Recognition of flagellar protein FlbD by an antibody Fv

The target is FlbD, a small flagellar protein from Actinomycetota. Its binding site spans several strands and the adjoining loops, mixing hydrophobic side chains, charged groups and exposed backbone.

Target sequence: MIIVHRLKGEQFFLNADLVESVESTPDTVVTLVDGRRMVVSDTPQEIAQRVVEFRAAILVSASQLRDEHGGSVVSLRPDDGFAP

Starting antibody Fv: VH: QVQLVQSGGEVKKPGASVKVSCKASGYTSTSPSISWVRQAPGQGLEWMGWINTNSGRTNYEQKFQGRVTMTTDTSTGTAYMELRSLTSDDTAVYYCARRIYEEDGGFVSPAEVVWGQGTTVTVSS VL: DIQLTQSPDSLAVSLGERATINCKSSQSLSRFFSSSNYVAWYQQKPGQPPKLLIYWTSDRASGVPDRFSGSGSGTDFTLTISSLQAEDVAVYYCQQSSSGTWTFGGGTKVDIK

Predicted complex (target, then binder):
């Protein structure tokens, strides 16, 4: 989810995975994968940067989760009846 | 209804500047961007640039870089286009234009573009 | 920079007949695998500002009669007037708004034959 702003400045969250394209017309038009379009006050460059920042934040969080478990072996034994 | 009302026609000498105003009236979901387009007598439409009236950002056609300045006055809802170092080739009707969006559930279609009535600028000695 | 070339420069069509105007872009306007083509068509009568007819290649603007239709993709776009009326005598311009700039075609003058 990334933050974008409607033309009147109202903030909302957009699922970046549903975005097909972002183009300047000069207004910024966000086209969703289902063909529907939104107009936002953010520039295409600002939206692209937020997608980068969002994905970077996911990688940092994933790395922190691995580091919290990386000093120990997390063993999940799904079924005791299968142990060889 | 959104209307764009432009300042009156002007006669200028070569080397002078002209500043055309464009005042928005009415209320509706409108693009923050105003485009300026000119049309010389008997010629086609020529885009000059746009200004985003919310952010103040501009984008000028390269032909006009260095000669044009677009500004806004948010207190009056007026956009301005100033063209400097005029020559006879700048004789034209100058239009402002703004897109109107129709909204449905947060999604839009740009079903209308509102144009000002045009401002005739005549550059002659 | 994107350039739009309209053809023909002028067109004479009998009342009730089909008029077809072409617009060719110097670059593909389909910047993604989608159909996001930001092409518009305007009608302009003497002494008046332009009037939007078609946006996003094929969608009619508010109040525009259904005899006006647009089509095309990539570099080639068409405005069709299926049954020319007397009030359709005008100059028609294509326009693109991709890349954050506007470019207009040179115009096509439509007259009654």
């Amino acid at each position: 989810m990334i933050i974008v702003h409607r033309l009147k400045g109202e903030q909302f969250f957009l699922n970046a995975d549903l975005v097909e394209s972002v183009e300047s017309t000069p207004d910024t038009v966000v086209t969703l994968v289902d063909g529907r379009r939104m107009v936002v006050s953010d520039t295409p460059q600002e939206i692209a940067q937020r997608v980068v920042e969002f994905r970077a934040a996911i990688l940092v969080s994933a790395s922190q989760l691995r580091d919290e478990h990386g000093g120990s072996v997390v063993s999940l034994r799904p079924d005791d009846g299968f142990a060889p | 209804q959104v209307q764009l009302v432009q300042s009156g026609g002007e006669v200028k000498k070569p080397g002078a500047s002209v500043k055309v105003s464009c005042k928005a009236s009415g209320y509706t979901s409108t693009s923050p961007s105003i485009s300026w387009v000119r049309q010389a007598p008997g010629q086609g439409l020529e885009w000059m640039g746009w200004i985003n009236t919310n952010s103040g950002r501009t984008n000028y056609e390269q032909k006009f870089q260095g000669r044009v300045t677009m500004t806004t006055d948010t207190s009056t809802g007026t956009a301005y286009m100033e063209l400097r170092s005029l020559t006879s080739d700048d004789t034209a009707v100058y239009y402002c234009a703004r897109r109107i969006y129709e909204e449905d559930g947060g999604f839009v279609s740009p079903a209308e573009v509102v144009w000002g009535q045009g401002t005739t600028v005549t550059v002659s000695s | 920079d994107i350039q739009l070339t309209q053809s023909p420069d002028s067109l004479a069509v009998s009342l009730g007949e089909r008029a077809t105007i072409n617009c060719k872009s110097s670059q593909s306007l389909s910047r993604f695998f989608s159909s996001s083509n930001y092409v518009a068509w305007y009608q302009q009568k003497p002494g008046q500002p332009p009037k939007l007819l078609i946006y996003w290649t094929s969608d009619r603007a508010s109040g525009v009669p259904d005899r006006f239709s647009g089509s095309g993709s990539g570099t080639d776009f068409t405005l069709t007037i299926s049954s020319l009326q007397a009030e359709d005598v005008a100059v028609y311009y294509c326009q693109q708004s991709s890349s954050g700039t506007w470019t207009f075609g040179g115009g096509t003058k439509v007259d009654i034959k």

Binder residues are labelled HC for the heavy chain or LC for the light chain, and all others belong to the target. Numbering is sequential along each chain. All structures and binding outcomes here are computed predictions, not assay results. Each variant is compared with the parent sequence, the best design up to that point.

The first variant changes HC Trp50 to Tyr and HC Arg57 to Lys. The tryptophan rests against target Pro26, and the arginine grazes Thr43. With these mutations, the binder is expected to bind about as tightly, and the parent sequence stays. The tyrosine still covers Pro26, while the lysine has no lasting contact, suggesting that a smaller ring suffices and that Thr43 contributes little.

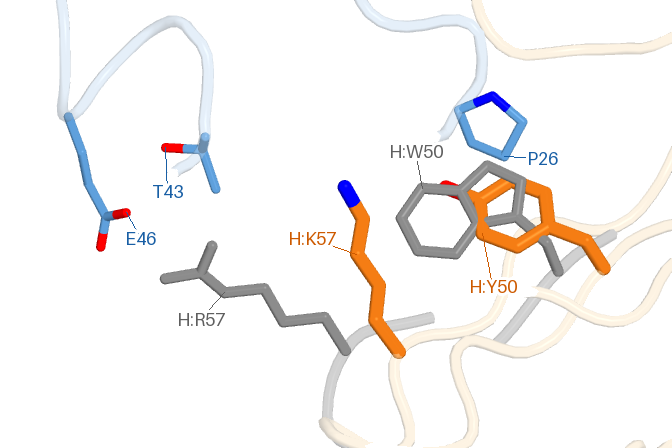
HC Trp50 to Tyr and HC Arg57 to Lys beside Pro26, Thr43 and Glu46, with old side chains gray, new ones orange and target residues blue. Dashes in these pictures mark polar contacts in a single prediction; the description keeps to bonds found in a majority of the models.

The next variant combines HC Arg99 to Tyr, HC Tyr101 to Glu, HC Gly106 to Pro and LC Ser97 to Thr. HC Tyr101 lies against Leu7, Asp27 and Val39 and hydrogen-bonds to Asp27. The arginine brushes Asp27, the glycine skims Arg6 and Met38, and the serine meets Thr25. In the evaluation, the set hurts predicted binding and is dropped. No reliable pose emerges, although glutamate would plausibly repel Asp27 and suit the hydrophobic neighbours poorly.

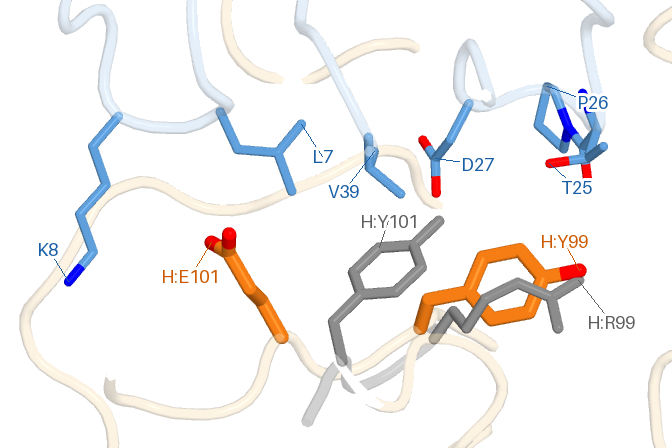
HC Tyr101 to Glu and HC Arg99 to Tyr, laid onto the parent pose near Leu7, Asp27 and Val39.

Another takes HC Ser31 to Glu, HC Ser33 to Pro, LC Ser97 to Thr and LC Trp102 to Phe. Both HC serines hydrogen-bond to Asp27, the LC serine meets Thr25, and the tryptophan grazes Thr25 and Pro26. Carrying these, the binder forms a weaker modelled interaction than the parent sequence, which stands. The pose is again uncertain, but neither glutamate nor proline can replace a hydroxyl donor to Asp27, a possible cause.

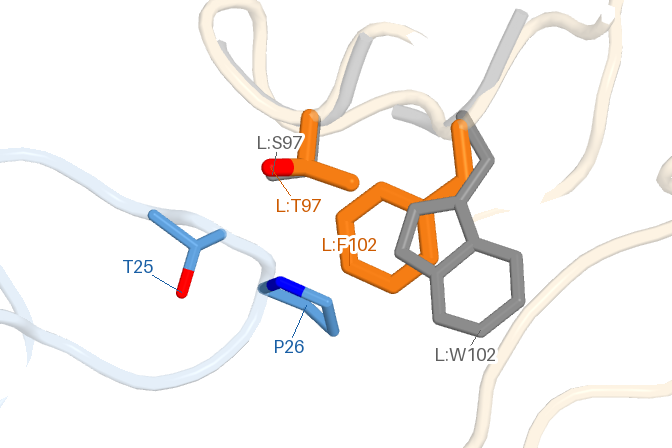
LC Trp102 to Phe and LC Ser97 to Thr, laid onto the parent pose near Thr25 and Pro26.

HC Val108 to Ser alters a residue in the third HC binding loop that pairs backbone to backbone with Arg37 and contacts Met38 and Val39. The prediction reads as a probable gain in affinity, and this variant becomes the parent sequence. Serine keeps those contacts and adds a hydrogen bond to the Val39 backbone, although HC Pro32 leaves Leu7. The small hydroxyl likely satisfies a polar group on the strand that valine cannot.

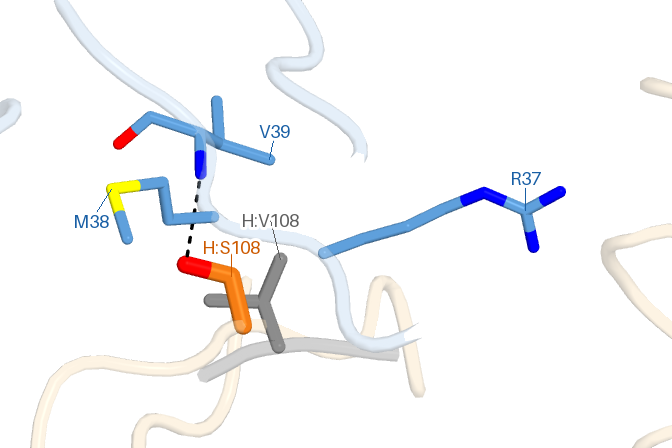
HC Val108 to Ser beside Arg37, Met38 and Val39.

HC Arg99 to Tyr now accompanies LC Arg31 to Lys and LC Tyr38 to Glu. The HC arginine brushes Asp27, and the LC arginine forms a salt bridge with Glu23. LC Tyr38 hydrogen-bonds to Glu23 and covers it, Thr25 and Val29. With these mutations, the binder is expected to bind about as tightly, so none is adopted. The new tyrosine meets Pro26, the lysine keeps the salt bridge and reaches Glu20 and Ser21, and the glutamate pairs with Arg37. These gains may be offset by the lost ring and by like charges, since the lysine lies near Arg37 and the glutamate near Glu23.

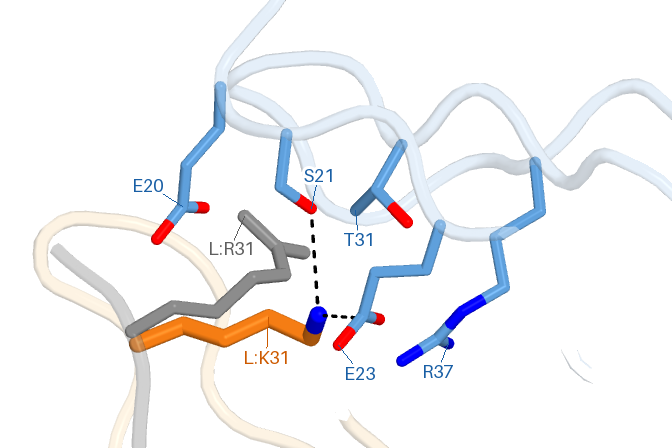
LC Arg31 to Lys near Glu20, Ser21, Glu23 and Arg37, with the old binder laid onto the new pose.

Within the first LC binding loop, a variant changes LC Phe33 to Ser, LC Ser36 to Asn and LC Tyr38 to Phe. Beforehand, the phenylalanine has no stable contact, the serine skims Arg37, and the tyrosine spans Glu23, Thr25 and Val29. On evaluation, the set helps predicted binding and is carried forward. LC Asn36 hydrogen-bonds to Ser21, Glu23, Thr31 and Arg37, while LC Ser33 grazes Glu20. LC Phe38 gives up the bond to Glu23 but extends its packing to Arg37. The asparagine seems to take over the polar role, though no mutation is isolated.

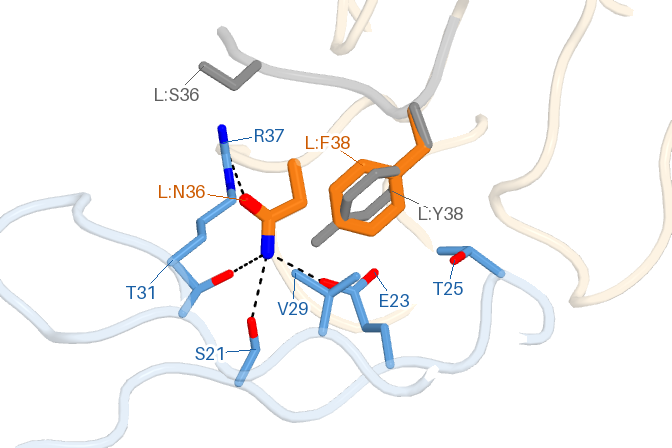
LC Tyr38 to Phe and LC Ser36 to Asn among Ser21, Glu23, Thr25, Val29, Thr31 and Arg37.

HC Arg99 to Ala is paired with LC Phe38 to Ser. The arginine lightly touches Thr25 and Asp27, and the ring covers Glu23, Thr25, Val29 and Arg37. Carrying both, the binder forms a weaker predicted interaction than the parent sequence, and the pair is discarded. Neither small residue holds a contact, and the bonds to Glu23 and Arg37 pass from LC Asn36 to LC Asn37. Lost ring packing is the likeliest cost.

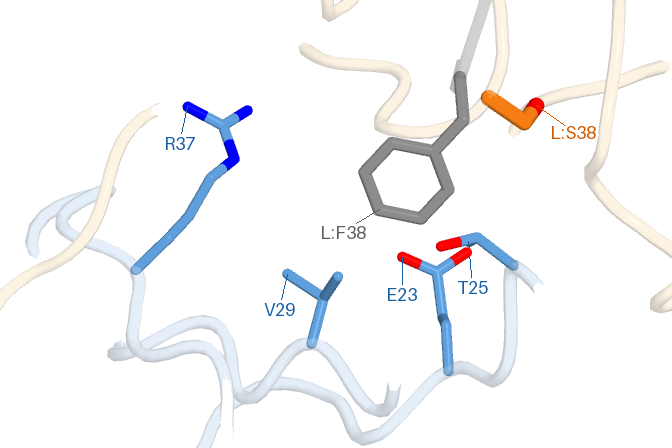
LC Phe38 to Ser beside Glu23, Thr25, Val29 and Arg37.

The following variant has HC Ser108 to Thr, HC Val113 to Thr, LC Phe38 to Glu and LC Trp102 to Ser. The serine binds along Arg37 to Val39, the phenylalanine covers the Val29 patch, the tryptophan brushes Thr25 and Pro26, and the valine has no firm contact. The computed result is probably a loss in affinity, so the parent sequence remains. HC Thr108 keeps the hydrogen bonds but leaves Met38, LC Glu38 holds only Thr25, and the other two make no stable contact. LC Asn36 also loses bonds. Reduced packing and a disturbed polar network may both contribute.

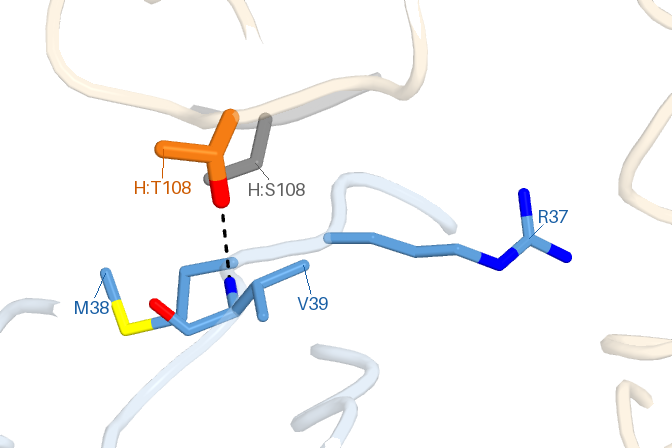
HC Ser108 to Thr beside Arg37, Met38 and Val39.

HC Tyr101 to Pro, HC Ser108 to Pro and LC Ser97 to Ile come together. The tyrosine touches Leu7, Asp27 and Val39, the HC serine follows the Arg37 strand, and the LC serine meets Thr25. With these, the binder is expected to bind less tightly, and they are set aside. The pose shifts, with HC Pro101 meeting Leu7 and Lys8 and HC Pro108 pairing with Val39 instead of Arg37. The isoleucine stays on Thr25, but LC Gly100 loses its backbone bond to Ser24. Proline, rigid and lacking an amide hydrogen, probably reshapes the HC loop.

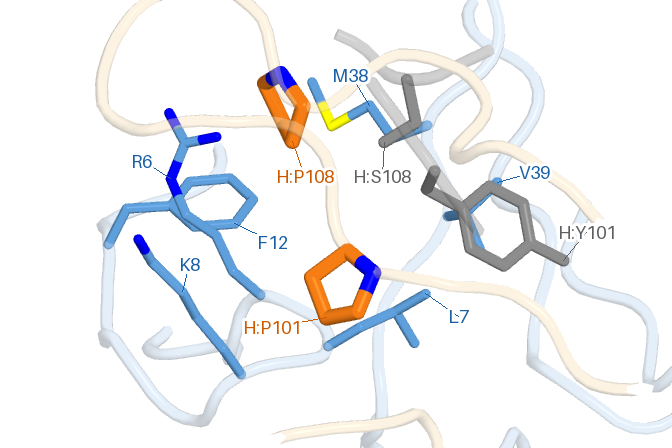
HC Ser108 to Pro and HC Tyr101 to Pro near Arg6, Leu7, Met38 and Val39, with the old binder laid onto the new pose.

Next come HC Phe107 to Leu, HC Ser108 to Glu and LC Phe38 to Leu. HC Phe107 nestles against Leu32 and Arg36 to Met38, beside the strand-bound serine, while the LC ring covers the Val29 patch. Evaluated together, these hurt predicted binding and are not kept. HC Leu107 merely skims Arg6, the glutamate turns to Arg6 and Leu7, and LC Leu38 misses Val29. A new salt bridge with Arg6 apparently cannot repay the lost packing and backbone pairing.

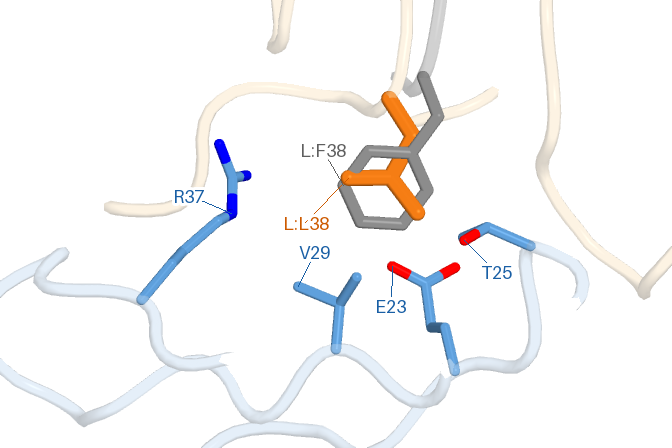
LC Phe38 to Leu beside Glu23, Thr25, Val29 and Arg37.

A further variant changes HC Ser55 to Asn, LC Phe32 to Ser, LC Ser97 to Asp and LC Trp102 to Ser. The first two lack stable contacts, LC Ser97 meets Thr25, and the tryptophan grazes Thr25 and Pro26. Carrying these, the binder forms a stronger modelled interaction and becomes the parent sequence. Direct contacts change little, with the aspartate on Thr25 and LC Ser32 brushing Glu20. Elsewhere, HC Arg99 gains a salt bridge with Asp27, and LC Asn36 trades several side-chain bonds for one from its backbone to Arg37. The benefit may be indirect.

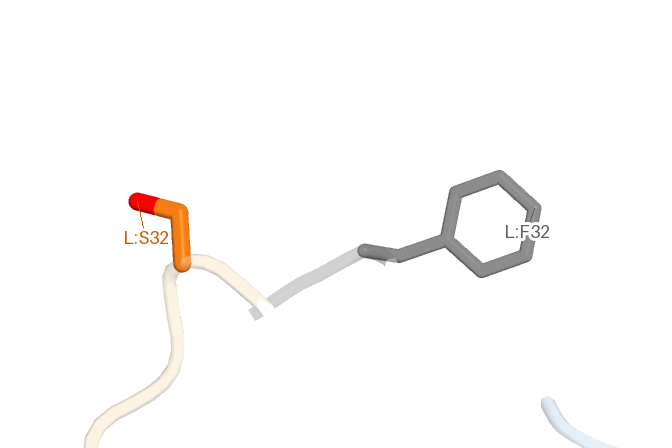
LC Phe32 to Ser, with the old binder laid onto the new pose.

HC Tyr101 to His joins HC Gly106 to Ser and LC Trp56 to Tyr. HC Tyr101 contacts Leu7, Asp27 and Val39, the glycine backbone bonds to Arg6, and the tryptophan lies against Arg37. With these, the binder is expected to bind far less tightly, and the parent sequence is retained. The replacements keep similar partners, but HC Arg99 loses its links to Asp27 and the Thr25 backbone, and LC Ser33 its bond to Glu20. These losses may matter, though the contacts do not fully explain so large a drop.

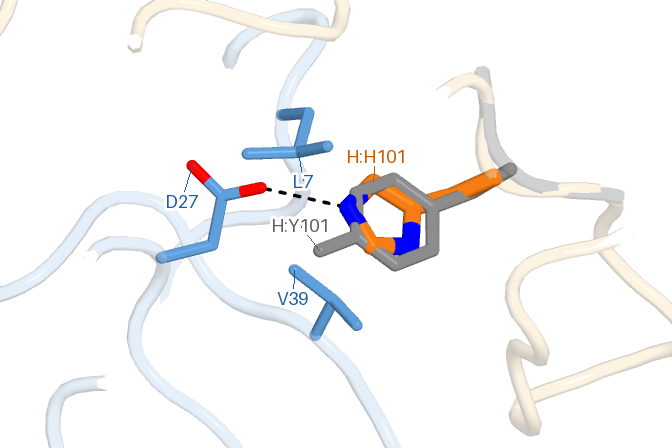
HC Tyr101 to His beside Leu7, Asp27 and Val39.

LC Phe38 to Ile, alone, replaces the ring over Glu23, Thr25, Val29 and Arg37. On evaluation, it hurts predicted binding and is dropped. Isoleucine only skims Glu23 and Thr25, while HC Arg99 loses its salt bridge and LC Asn36 its backbone bond to Arg37. Hydrophobicity alone seems insufficient, as a branched chain lacks the reach of a flat ring.

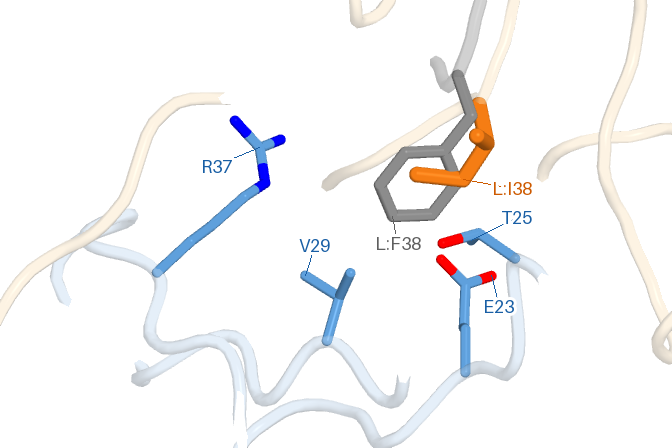
LC Phe38 to Ile beside Glu23, Thr25, Val29 and Arg37.

HC Pro110 to Ile comes with LC Ser99 to Asn. The proline has no lasting target contact, and the serine grazes Ser24. The prediction reads as a probable gain in affinity, and both enter the parent sequence. The isoleucine likewise holds no contact and the asparagine still just brushes Ser24, so the contacts leave this gain unexplained.

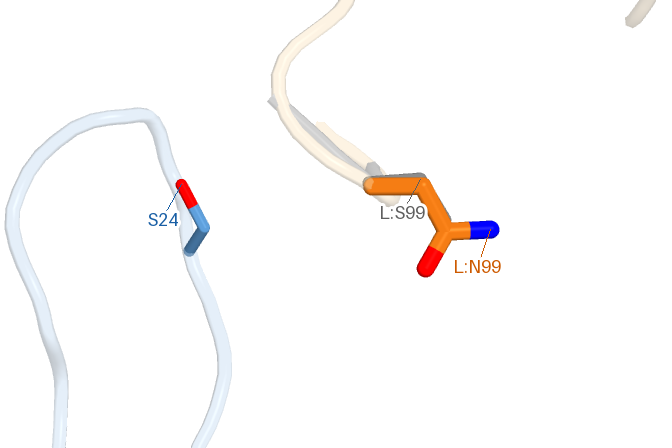
LC Ser99 to Asn beside Ser24.

Another variant makes HC Ser108 to Gln, LC Phe38 to Leu and LC Gly100 to Ala. The serine lies along Arg37 to Val39, the ring covers the Val29 patch, and the glycine pairs with the Ser24 backbone. Carrying these, the binder forms a weaker computed interaction than the parent sequence, which stays. The hydrogen bonds at these positions survive, but glutamine leaves Met38, leucine misses Val29 and Arg37, and HC Glu103 loses a salt bridge with Arg6. Poorer packing is a plausible cause.

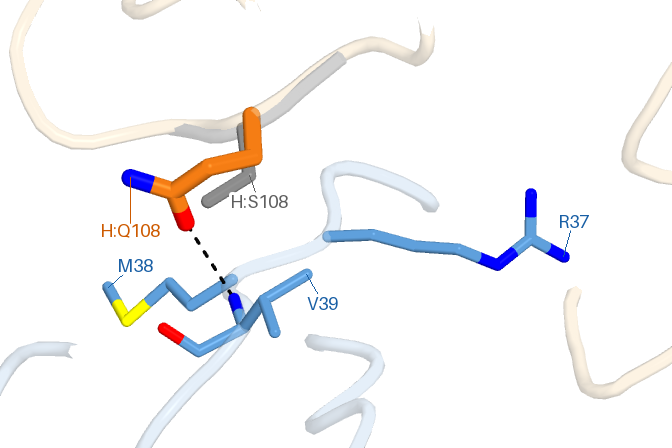
HC Ser108 to Gln beside Arg37, Met38 and Val39.

The best design overall carries HC Asn55, HC Ser108 and HC Ile110, with LC Ser32, LC Ser33, LC Asn36, LC Phe38, LC Asp97, LC Asn99 and LC Ser102. It is predicted to bind far better than the start, and its interface is modelled with moderate confidence.

Final sequence: VH: QVQLVQSGGEVKKPGASVKVSCKASGYTSTSPSISWVRQAPGQGLEWMGWINTNNGRTNYEQKFQGRVTMTTDTSTGTAYMELRSLTSDDTAVYYCARRIYEEDGGFSSIAEVVWGQGTTVTVSS VL: DIQLTQSPDSLAVSLGERATINCKSSQSLSRSSSSNNFVAWYQQKPGQPPKLLIYWTSDRASGVPDRFSGSGSGTDFTLTISSLQAEDVAVYYCQQDSNGTSTFGGGTKVDIK

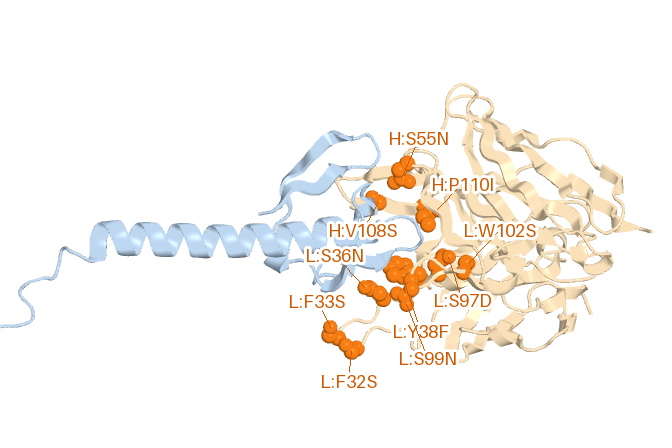
The final complex, with the target pale blue, the binder pale orange and side chains that differ from the start as orange spheres.

The predictions favor a binder that pairs with the backbone of the Arg37 to Val39 strand and lays aromatic rings beside it. Single mutations support a small hydroxyl at HC 108, where serine both bonds to Val39 and touches Met38, and phenylalanine over isoleucine at LC 38. Combined mutations and modelled contacts suggest keeping HC Phe107 against Leu32 and Met38, HC Tyr101 between Leu7, Asp27 and Val39, and LC Trp56 on Arg37.

The charged target residues appear to want complementary partners: HC Ser31, HC Ser33 and HC Arg99 around Asp27, LC Arg31 at Glu23, and HC Glu103 at Arg6. Variants with proline or glutamate at HC 101, proline or larger polar residues at HC 108, or small or aliphatic residues at LC 38 all fare worse, mostly alongside other mutations. Glutamate at LC 38 at best breaks even, so the predictions give no reason to trade close packing for an added charge.